Target, the cell shape protein CcmA from Spirochaetaceae: MSDLRVRNIDEDEIDTVLGEDVEFQGDISFDNLVLIKGQVNGQLHSTSDVFISPTARVHAELDAQVISVKGSVQGDIRALRRLELFSTSSISGSIQTPDMIMQSGARFNGSCRMDVDSDMDIRSKGE

Starting minibinder: DEKRVRIENLEEDSELIVFLPFESLKRRRGVKTDEEAIEYGRRYVEYLRSIGIKFPGYKVKIQ

Backbone model:
């Protein structure tokens, strides 16, 4: 049985690519799928999904819907829909996400808050 | 080995700087001179604009 909950994204289909030997320093925002292969320092915000390749080194605050990690992230991660940690990933810092998939071999050091539904759960309060 | 193309976003409250290592440009893109590297950097800004990054003004230099 292959990976049931991890999407196979063809990297050639992602138009927004931050290249392998490129270093970005500062704040970057996107409204579409973005693939990070290089180094990012600062903040990265997306209204869509972010994919972090095995070559990526991210020292940043990340905000996105789905964040898929195969590389290195140091900082605060907020994945509004789901965080996917692949076996090659290494995360250090804080995570906030209602849903998380962690493959065997993924490494995480830090804290994690998993609200069941960031705008409705906590209260399952019978609504 | 620290020779890089530096691209500064000159937007009013600029917070973005992009670095392209010269050795990578040589190896992967066939860039041979500083002038070619600077031109690659300018084209890289066009790429960044095409994927939605605001670069209303910019400066490219070798560092």
């Amino acid at each position: 049985m292959s990976d049931l909950r991890v999407r196979n994204i063809d990297e050639d289909e992602i138009d927004t690519v931050l290249g392998e030997d490129v270093e970005f320093q500062g704040d970057i925002s996107f409204d579409n799928l973005v693939l990070i292969k290089g180094q990012v320092n600062g903040q990265l915000h997306s209204t869509s999904d972010v994919f972090i390749s095995p070559t990526a080194r991210v020292h940043a605050e990340l905000d996105a819907q789905v964040i898929s990690v195969k590389g290195s992230v140091q900082g605060d991660i907020r994945a509004l829909r789901r965080l996917e940690l692949f076996s090659t990933s290494s995360i250090s810092g804080s995570i906030q996400t209602p849903d998380m998939i962690m493959q065997s071999g993924a490494r995480f050091n830090g804290s994690c808050r998993m609200d069941v539904d960031s705008d409705m759960d906590i209260r399952s309060k019978g609504e | 080995d620290e020779k890089r193309v530096r691209i500064e976003n000159l937007e009013e409250d600029s917070e973005l700087i992009v670095f392209l290592p010269f050795e990578s440009l040589k190896r992967r893109r066939g860039v041979k001179t500083d002038e070619e590297a600077i031109e690659y950097g300018r084209r890289y800004v066009e790429y960044l604009r095409s994927i939605g990054i605001k670069f209303p003004g910019y400066k490219v230099k070798i560092q």

The site is a mostly β-strand stretch of the target, from Asp15 to Phe30. The binder's second strand pairs with the backbone of target Glu23 and Gln25, and two binder helices add side-chain contacts. All structures and binding changes here come from a model's predictions, not from measurements. Each design mutates the parent sequence, meaning the best one so far.

## Design 1: L20R/S24N

Problem: Binder Leu20 rests on target Val22, and Ser24 hydrogen-bonds to target Asp21. Is binding predicted to be better or worse after L20R/S24N?

Solution: Far worse, and the model cannot place the binder reliably. Putting a charge against Val22 could be costly, as could disturbing the serine's hydrogen bond.

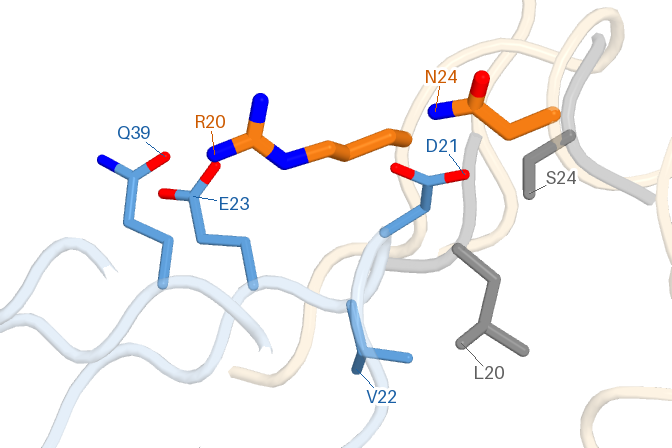
L20R/S24N laid onto the parent's pose near target Asp21 and Val22, with old side chains gray, new ones orange and target residues blue. These views use one predicted model apiece and draw its polar contacts as dashes; the text counts only contacts that most of the models share.

## Design 2: R28E/Y47W

Problem: Binder Arg28 forms a salt bridge with target Glu20, while Tyr47 hydrogen-bonds to the backbone of target Asp15 and Val17. Predicted verdict on R28E/Y47W?

Solution: Neutral, so the parent stays. Glu28 sits near the like charge of target Asp21, and Trp47 leans on target Leu18. New hydrophobic contact may offset the lost polar bonds.

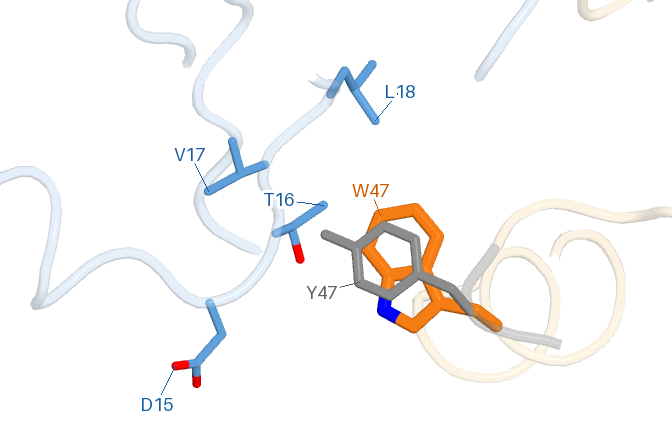
Y47W beside target Asp15, Val17 and Leu18.

## Design 3: E15N/P21K/Y44K

Problem: Binder Glu15 grazes target Gln25 and Gly26, Pro21 grazes target Asp21, and Tyr44 covers target Val22. In which direction does E15N/P21K/Y44K push modelled binding?

Solution: Downward. Asn15 gains contact with target Gly26 and hydrogen bonds to Asp27, but Lys21 adds little and Lys44 hardly reaches Val22. Losing the aromatic cover may outweigh the gains.

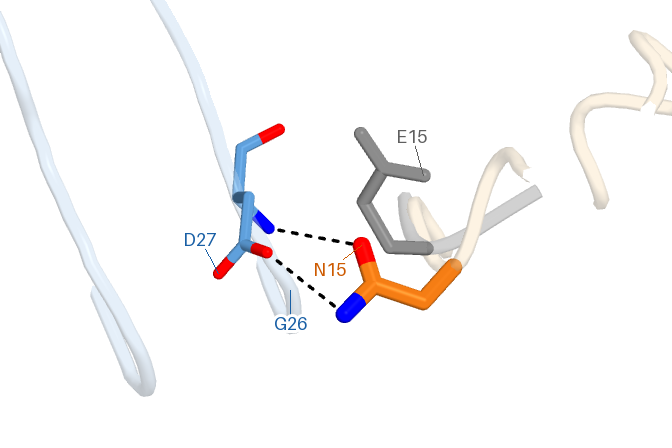
E15N beside target Gly26 and Asp27.

## Design 4: F19M

Problem: Binder Phe19 pairs with the backbone of target Glu23 and lies across Glu23 and Gln25. Does F19M make this a weaker binder in the prediction?

Solution: Yes, weaker. Met19 keeps both contacts with Glu23 but loses Gln25. A flat ring probably spans the two side chains better than a flexible chain does.

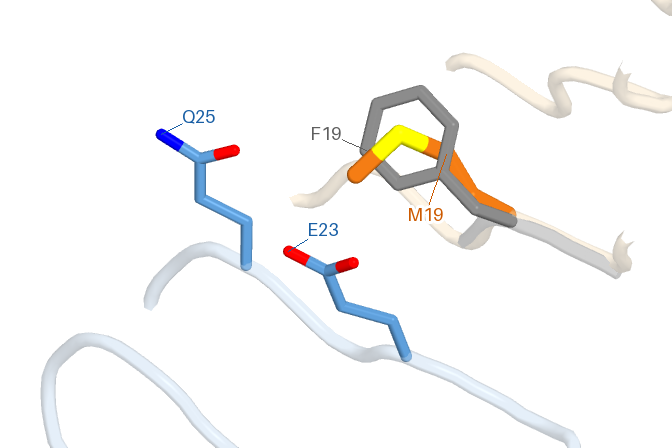
F19M beside target Glu23 and Gln25.

## Design 5: E15L

Problem: Binder Glu15 only brushes target Gln25 and Gly26. What's the computed verdict on E15L?

Solution: Unfavourable, with weaker binding predicted. Leu15 skims the same residues plus target Asp27. Such faint contacts don't explain the drop.

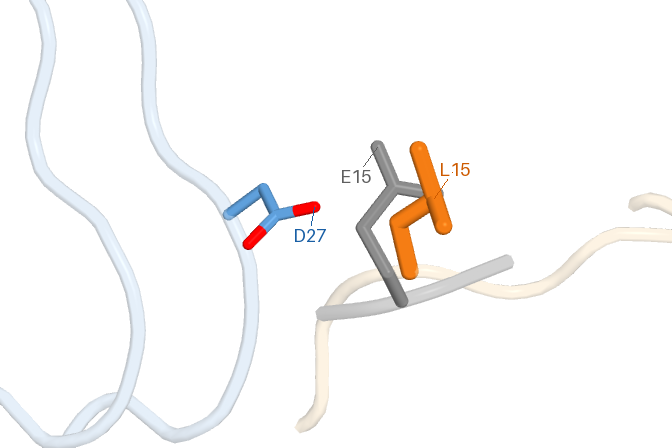
E15L beside target Asp27.

## Design 6: I17V/G57P

Problem: Binder Ile17 pairs with the backbone of target Gln25, while Gly57 sits in a loop without lasting target contact. Should we expect better or worse binding after I17V/G57P?

Solution: Much worse, apparently, with no dependable pose. Valine suits strands, so the likelier suspect is proline, which cannot adopt many of the backbone angles open to glycine.

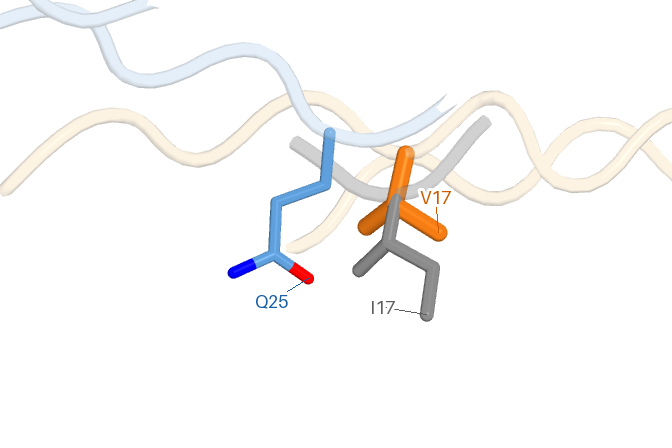
I17V beside target Gln25.

## Design 7: E11Q/I17V/R28E

Problem: Binder Glu11 lies in a loop off the interface, Ile17 pairs with target Gln25, and Arg28 bridges to target Glu20. Modelled verdict on E11Q/I17V/R28E?

Solution: Beneficial, and this becomes the parent sequence. Gln11 makes no stable contact, Val17 keeps the strand pairing, and Glu28 gives up the salt bridge to sit near target Asp21. None of that explains the gain, though Val17 being tolerated here adds to the suspicion of G57P.

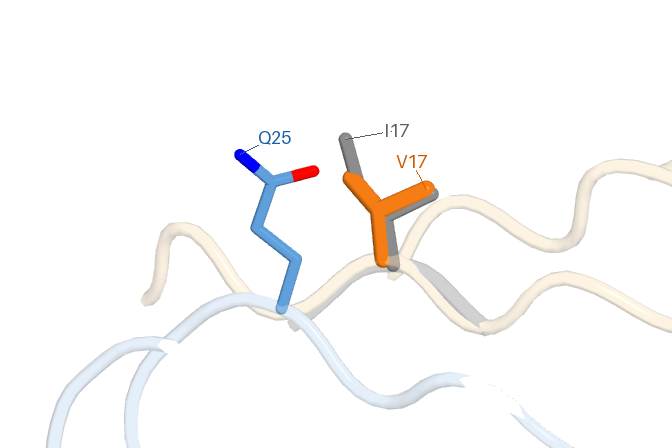
I17V beside target Gln25.

## Design 8: N9L/Y47W

Problem: Binder Asn9, on the first strand, stays clear of the target, and Tyr47 hydrogen-bonds to the backbone of target Val17. Which way does N9L/Y47W push predicted binding?

Solution: Upward, and both mutations carry forward. Leu9 remains off the interface, while Trp47 settles on target Leu18. Binder Leu16 also picks up target Gly26, and Tyr44 moves from target Val22 to Phe24. The larger ring plausibly improves hydrophobic packing, but neither mutation is tested alone.

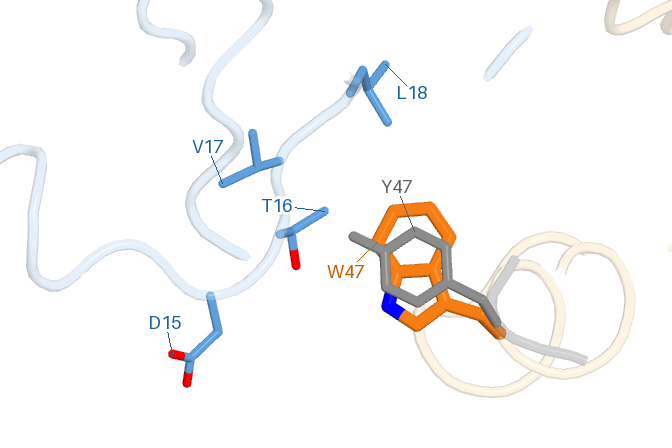
Y47W beside target Asp15, Val17 and Leu18.

## Design 9: F19Y/S24Y

Problem: Binder Phe19 spans target Glu23 and Gln25, and Ser24 hydrogen-bonds to target Asp21. Is F19Y/S24Y expected to weaken binding?

Solution: Yes, severely, and the pose becomes uncertain. Position 19 gains only a hydroxyl, whereas position 24 gains a whole ring that may crowd Asp21. Either could be responsible.

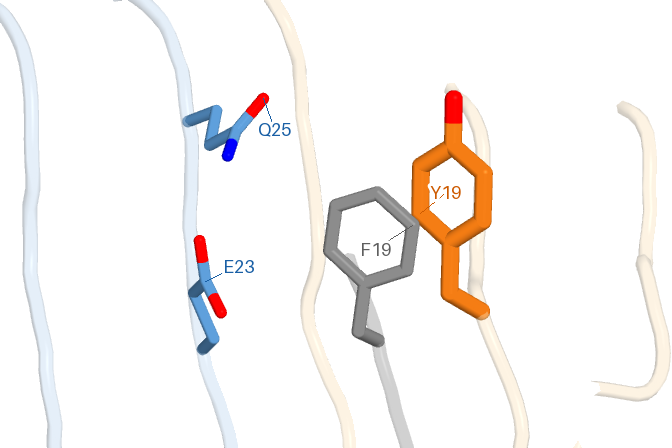
F19Y laid onto the parent's pose near target Glu23 and Gln25.

## Design 10: F19H

Problem: The ring of binder Phe19 rests on target Glu23 and Gln25. What's the predicted verdict on F19H?

Solution: Strongly unfavourable, with no trustworthy placement. Histidine is flat too, but smaller and more polar, which suggests that this position needs a broad nonpolar face.

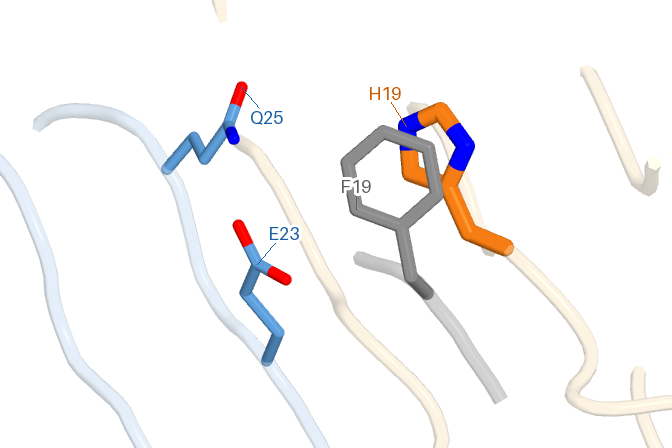
F19H laid onto the parent's pose near target Glu23 and Gln25.

## Design 11: F19I/P21H

Problem: Binder Phe19 covers target Glu23 and Gln25, and Pro21 now sits against target Asp21. Would modelled binding be better or worse after F19I/P21H?

Solution: Far worse, without a convincing pose. Isoleucine is nonpolar but lacks the ring's reach, and replacing proline may loosen the end of the strand. Their effects can't be separated here.

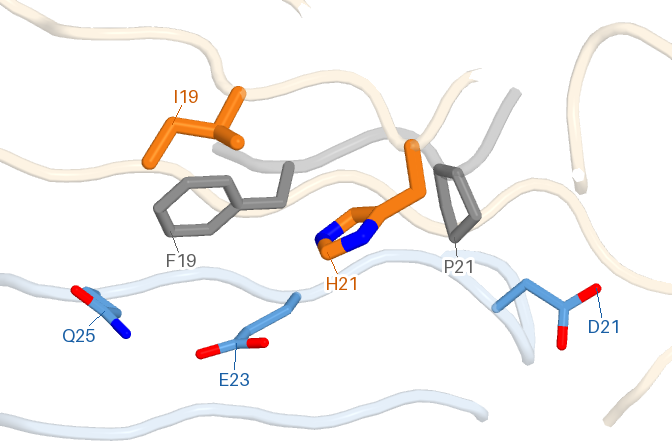
F19I/P21H laid onto the parent's pose near target Asp21, Glu23 and Gln25.

## Design 12: S24R

Problem: Binder Ser24, on the first helix, touches and hydrogen-bonds to target Asp21. Computed verdict on S24R?

Solution: Highly detrimental. Arg24 still touches Asp21, but the hydrogen bond goes and no salt bridge replaces it. A short hydroxyl side chain seems to fit this spot better than a long one of complementary charge.

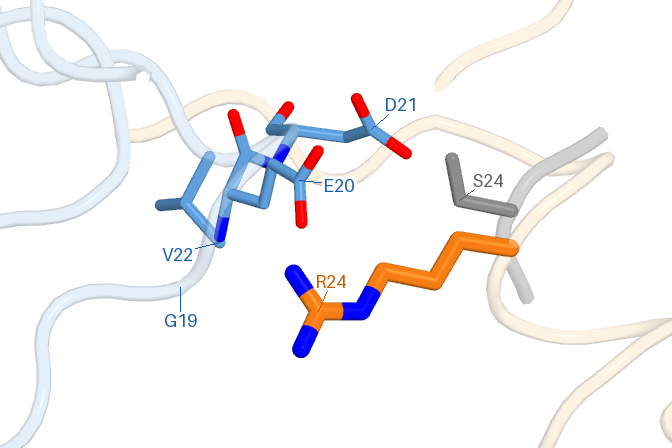
S24R beside target Glu20, Asp21 and Val22.

## Design 13: V18I/Y44M/I51L

Problem: Binder Val18 and Tyr44 both contact target Phe24, and Ile51 meets target Phe30. In which direction does V18I/Y44M/I51L move predicted binding?

Solution: Sharply downward, and the model finds no secure pose. All three replacements are hydrophobic, so the packing around these phenylalanines probably depends on shape as well.

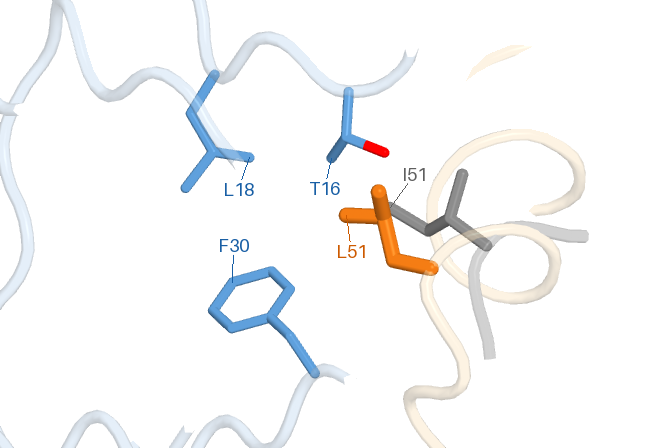
I51L beside target Thr16, Leu18 and Phe30.

## Design 14: Q11F/I51Y/I53L

Problem: Binder Gln11 grazes target Asp27, Ile51 contacts target Phe30, and Ile53 contacts target Ile28 and Phe30. Does Q11F/I51Y/I53L make a weaker binder in the model?

Solution: Yes, much weaker, with the pose in doubt. Tyr51 may be too bulky beside Phe30, although the other two mutations could contribute.

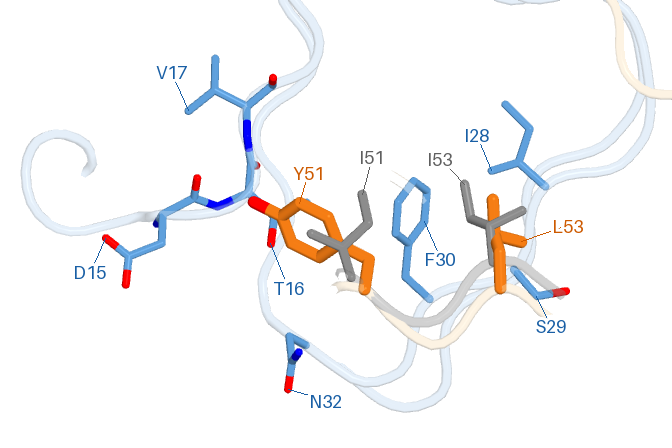
I51Y/I53L laid onto the parent's pose near target Thr16, Ile28 and Phe30.

## Design 15: V17Q/S24A/W47I

Problem: Binder Val17 pairs with target Gln25, Ser24 hydrogen-bonds to target Asp21, and Trp47 rests on target Leu18. What's the predicted verdict on V17Q/S24A/W47I?

Solution: Very unfavourable, and the binder shifts position. Gln17 keeps the backbone pairing, Ala24 touches Asp21 but cannot offer a hydroxyl, and Ile47 meets target Val17 instead of Leu18. Giving up both the hydrogen bond and the large ring is a plausible cause.

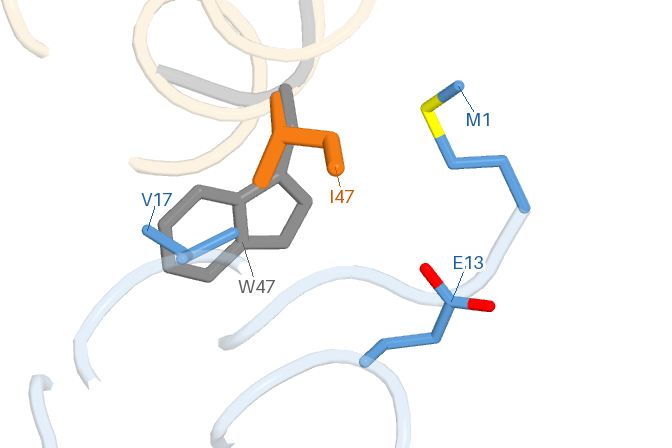
W47I near target Met1, Glu13 and Val17, with the old binder laid onto the new pose.

## Design 16: R27K

Problem: Binder Arg27, on the first helix, just reaches target Asp21. Is binding expected to be better or worse after R27K?

Solution: Neither; it should be similar, and the parent stays. Lys27 keeps the charge and loses a marginal contact that probably contributes little.

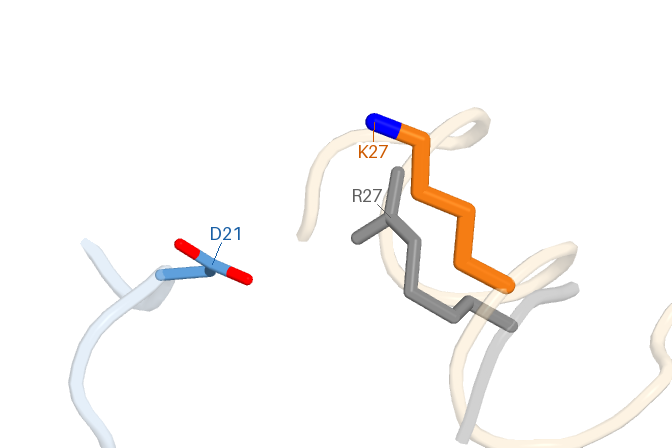
R27K near target Asp21.

## Design 17: I53M

Problem: Binder Ile53, in a loop, nestles against target Ile28 and Phe30. Modelled verdict on I53M?

Solution: Neutral, so it isn't kept. Met53 holds Ile28 but loses Phe30, while binder Tyr44 regains target Val22. The two changes may roughly cancel.

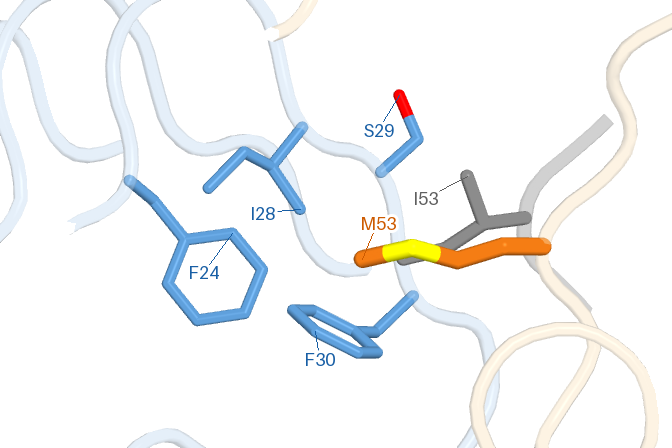
I53M beside target Ile28 and Phe30.

## Design 18: L10P

Problem: Binder Leu10, on the first strand, has no persistent target contact. In which direction does L10P push predicted binding?

Solution: Upward, and the mutation is kept. Pro10 stays off the interface too, so contacts don't account for the gain. Proline might stiffen the backbone leading into the next loop.

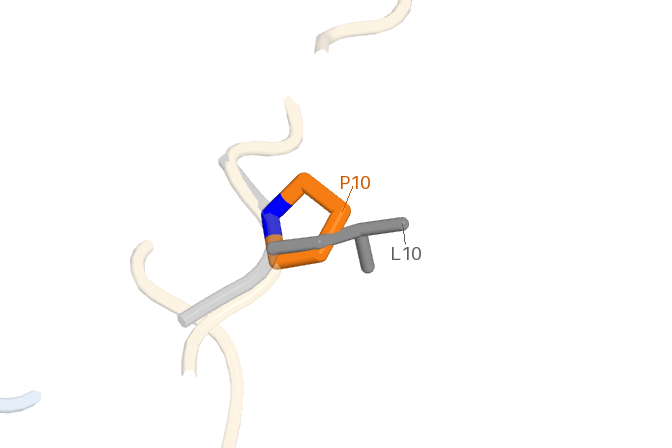
L10P, with no target residue close enough to be drawn.

## What the target wants

The best design carries N9L/L10P/E11Q/I17V/R28E/Y47W. It has a confidently modelled interface and is predicted to bind far better than the start.

Final sequence: DEKRVRIELPQEDSELVVFLPFESLKRERGVKTDEEAIEYGRRYVEWLRSIGIKFPGYKVKIQ

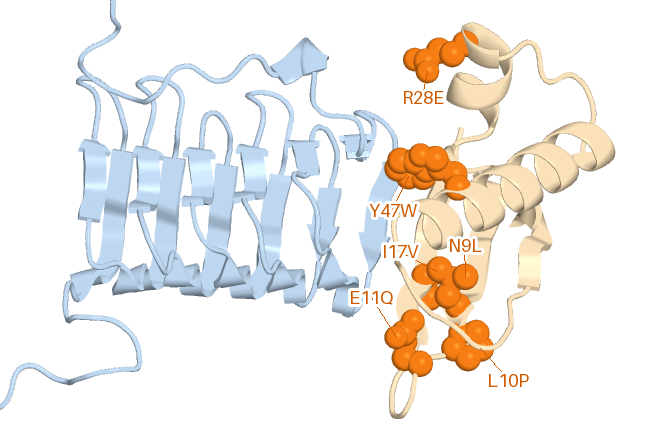
The final complex, with the target pale blue, the binder pale orange and the side chains that differ from the start as orange spheres.

The predictions favor a binder strand paired through positions 17 and 19 with target Gln25 and Glu23. Position 17 accepts valine or isoleucine, while 19 does best as phenylalanine. Position 24 favors serine, hydrogen-bonded to target Asp21.

Hydrophobic packing supplies most of the rest. Binder Leu16, Val18, Tyr44 and Leu48 gather around target Phe24, and Leu20 and Tyr44 cover Val22. Binder Trp47 lies on target Val17 and Leu18, Ile51 on Thr16 and Phe30, and Ile53 on Ile28 and Phe30, with methionine also tolerated at 53. Binder Arg4 keeps its salt bridge to target Glu23, though its value is untested, and the bridge from position 28 appears dispensable.

The predictions argue against replacing binder Phe19 or Ser24, or putting leucine at 15. Charges at 20 or 44, proline at 57 and reshaping the hydrophobic cluster also look risky, though that evidence comes only from combined mutations.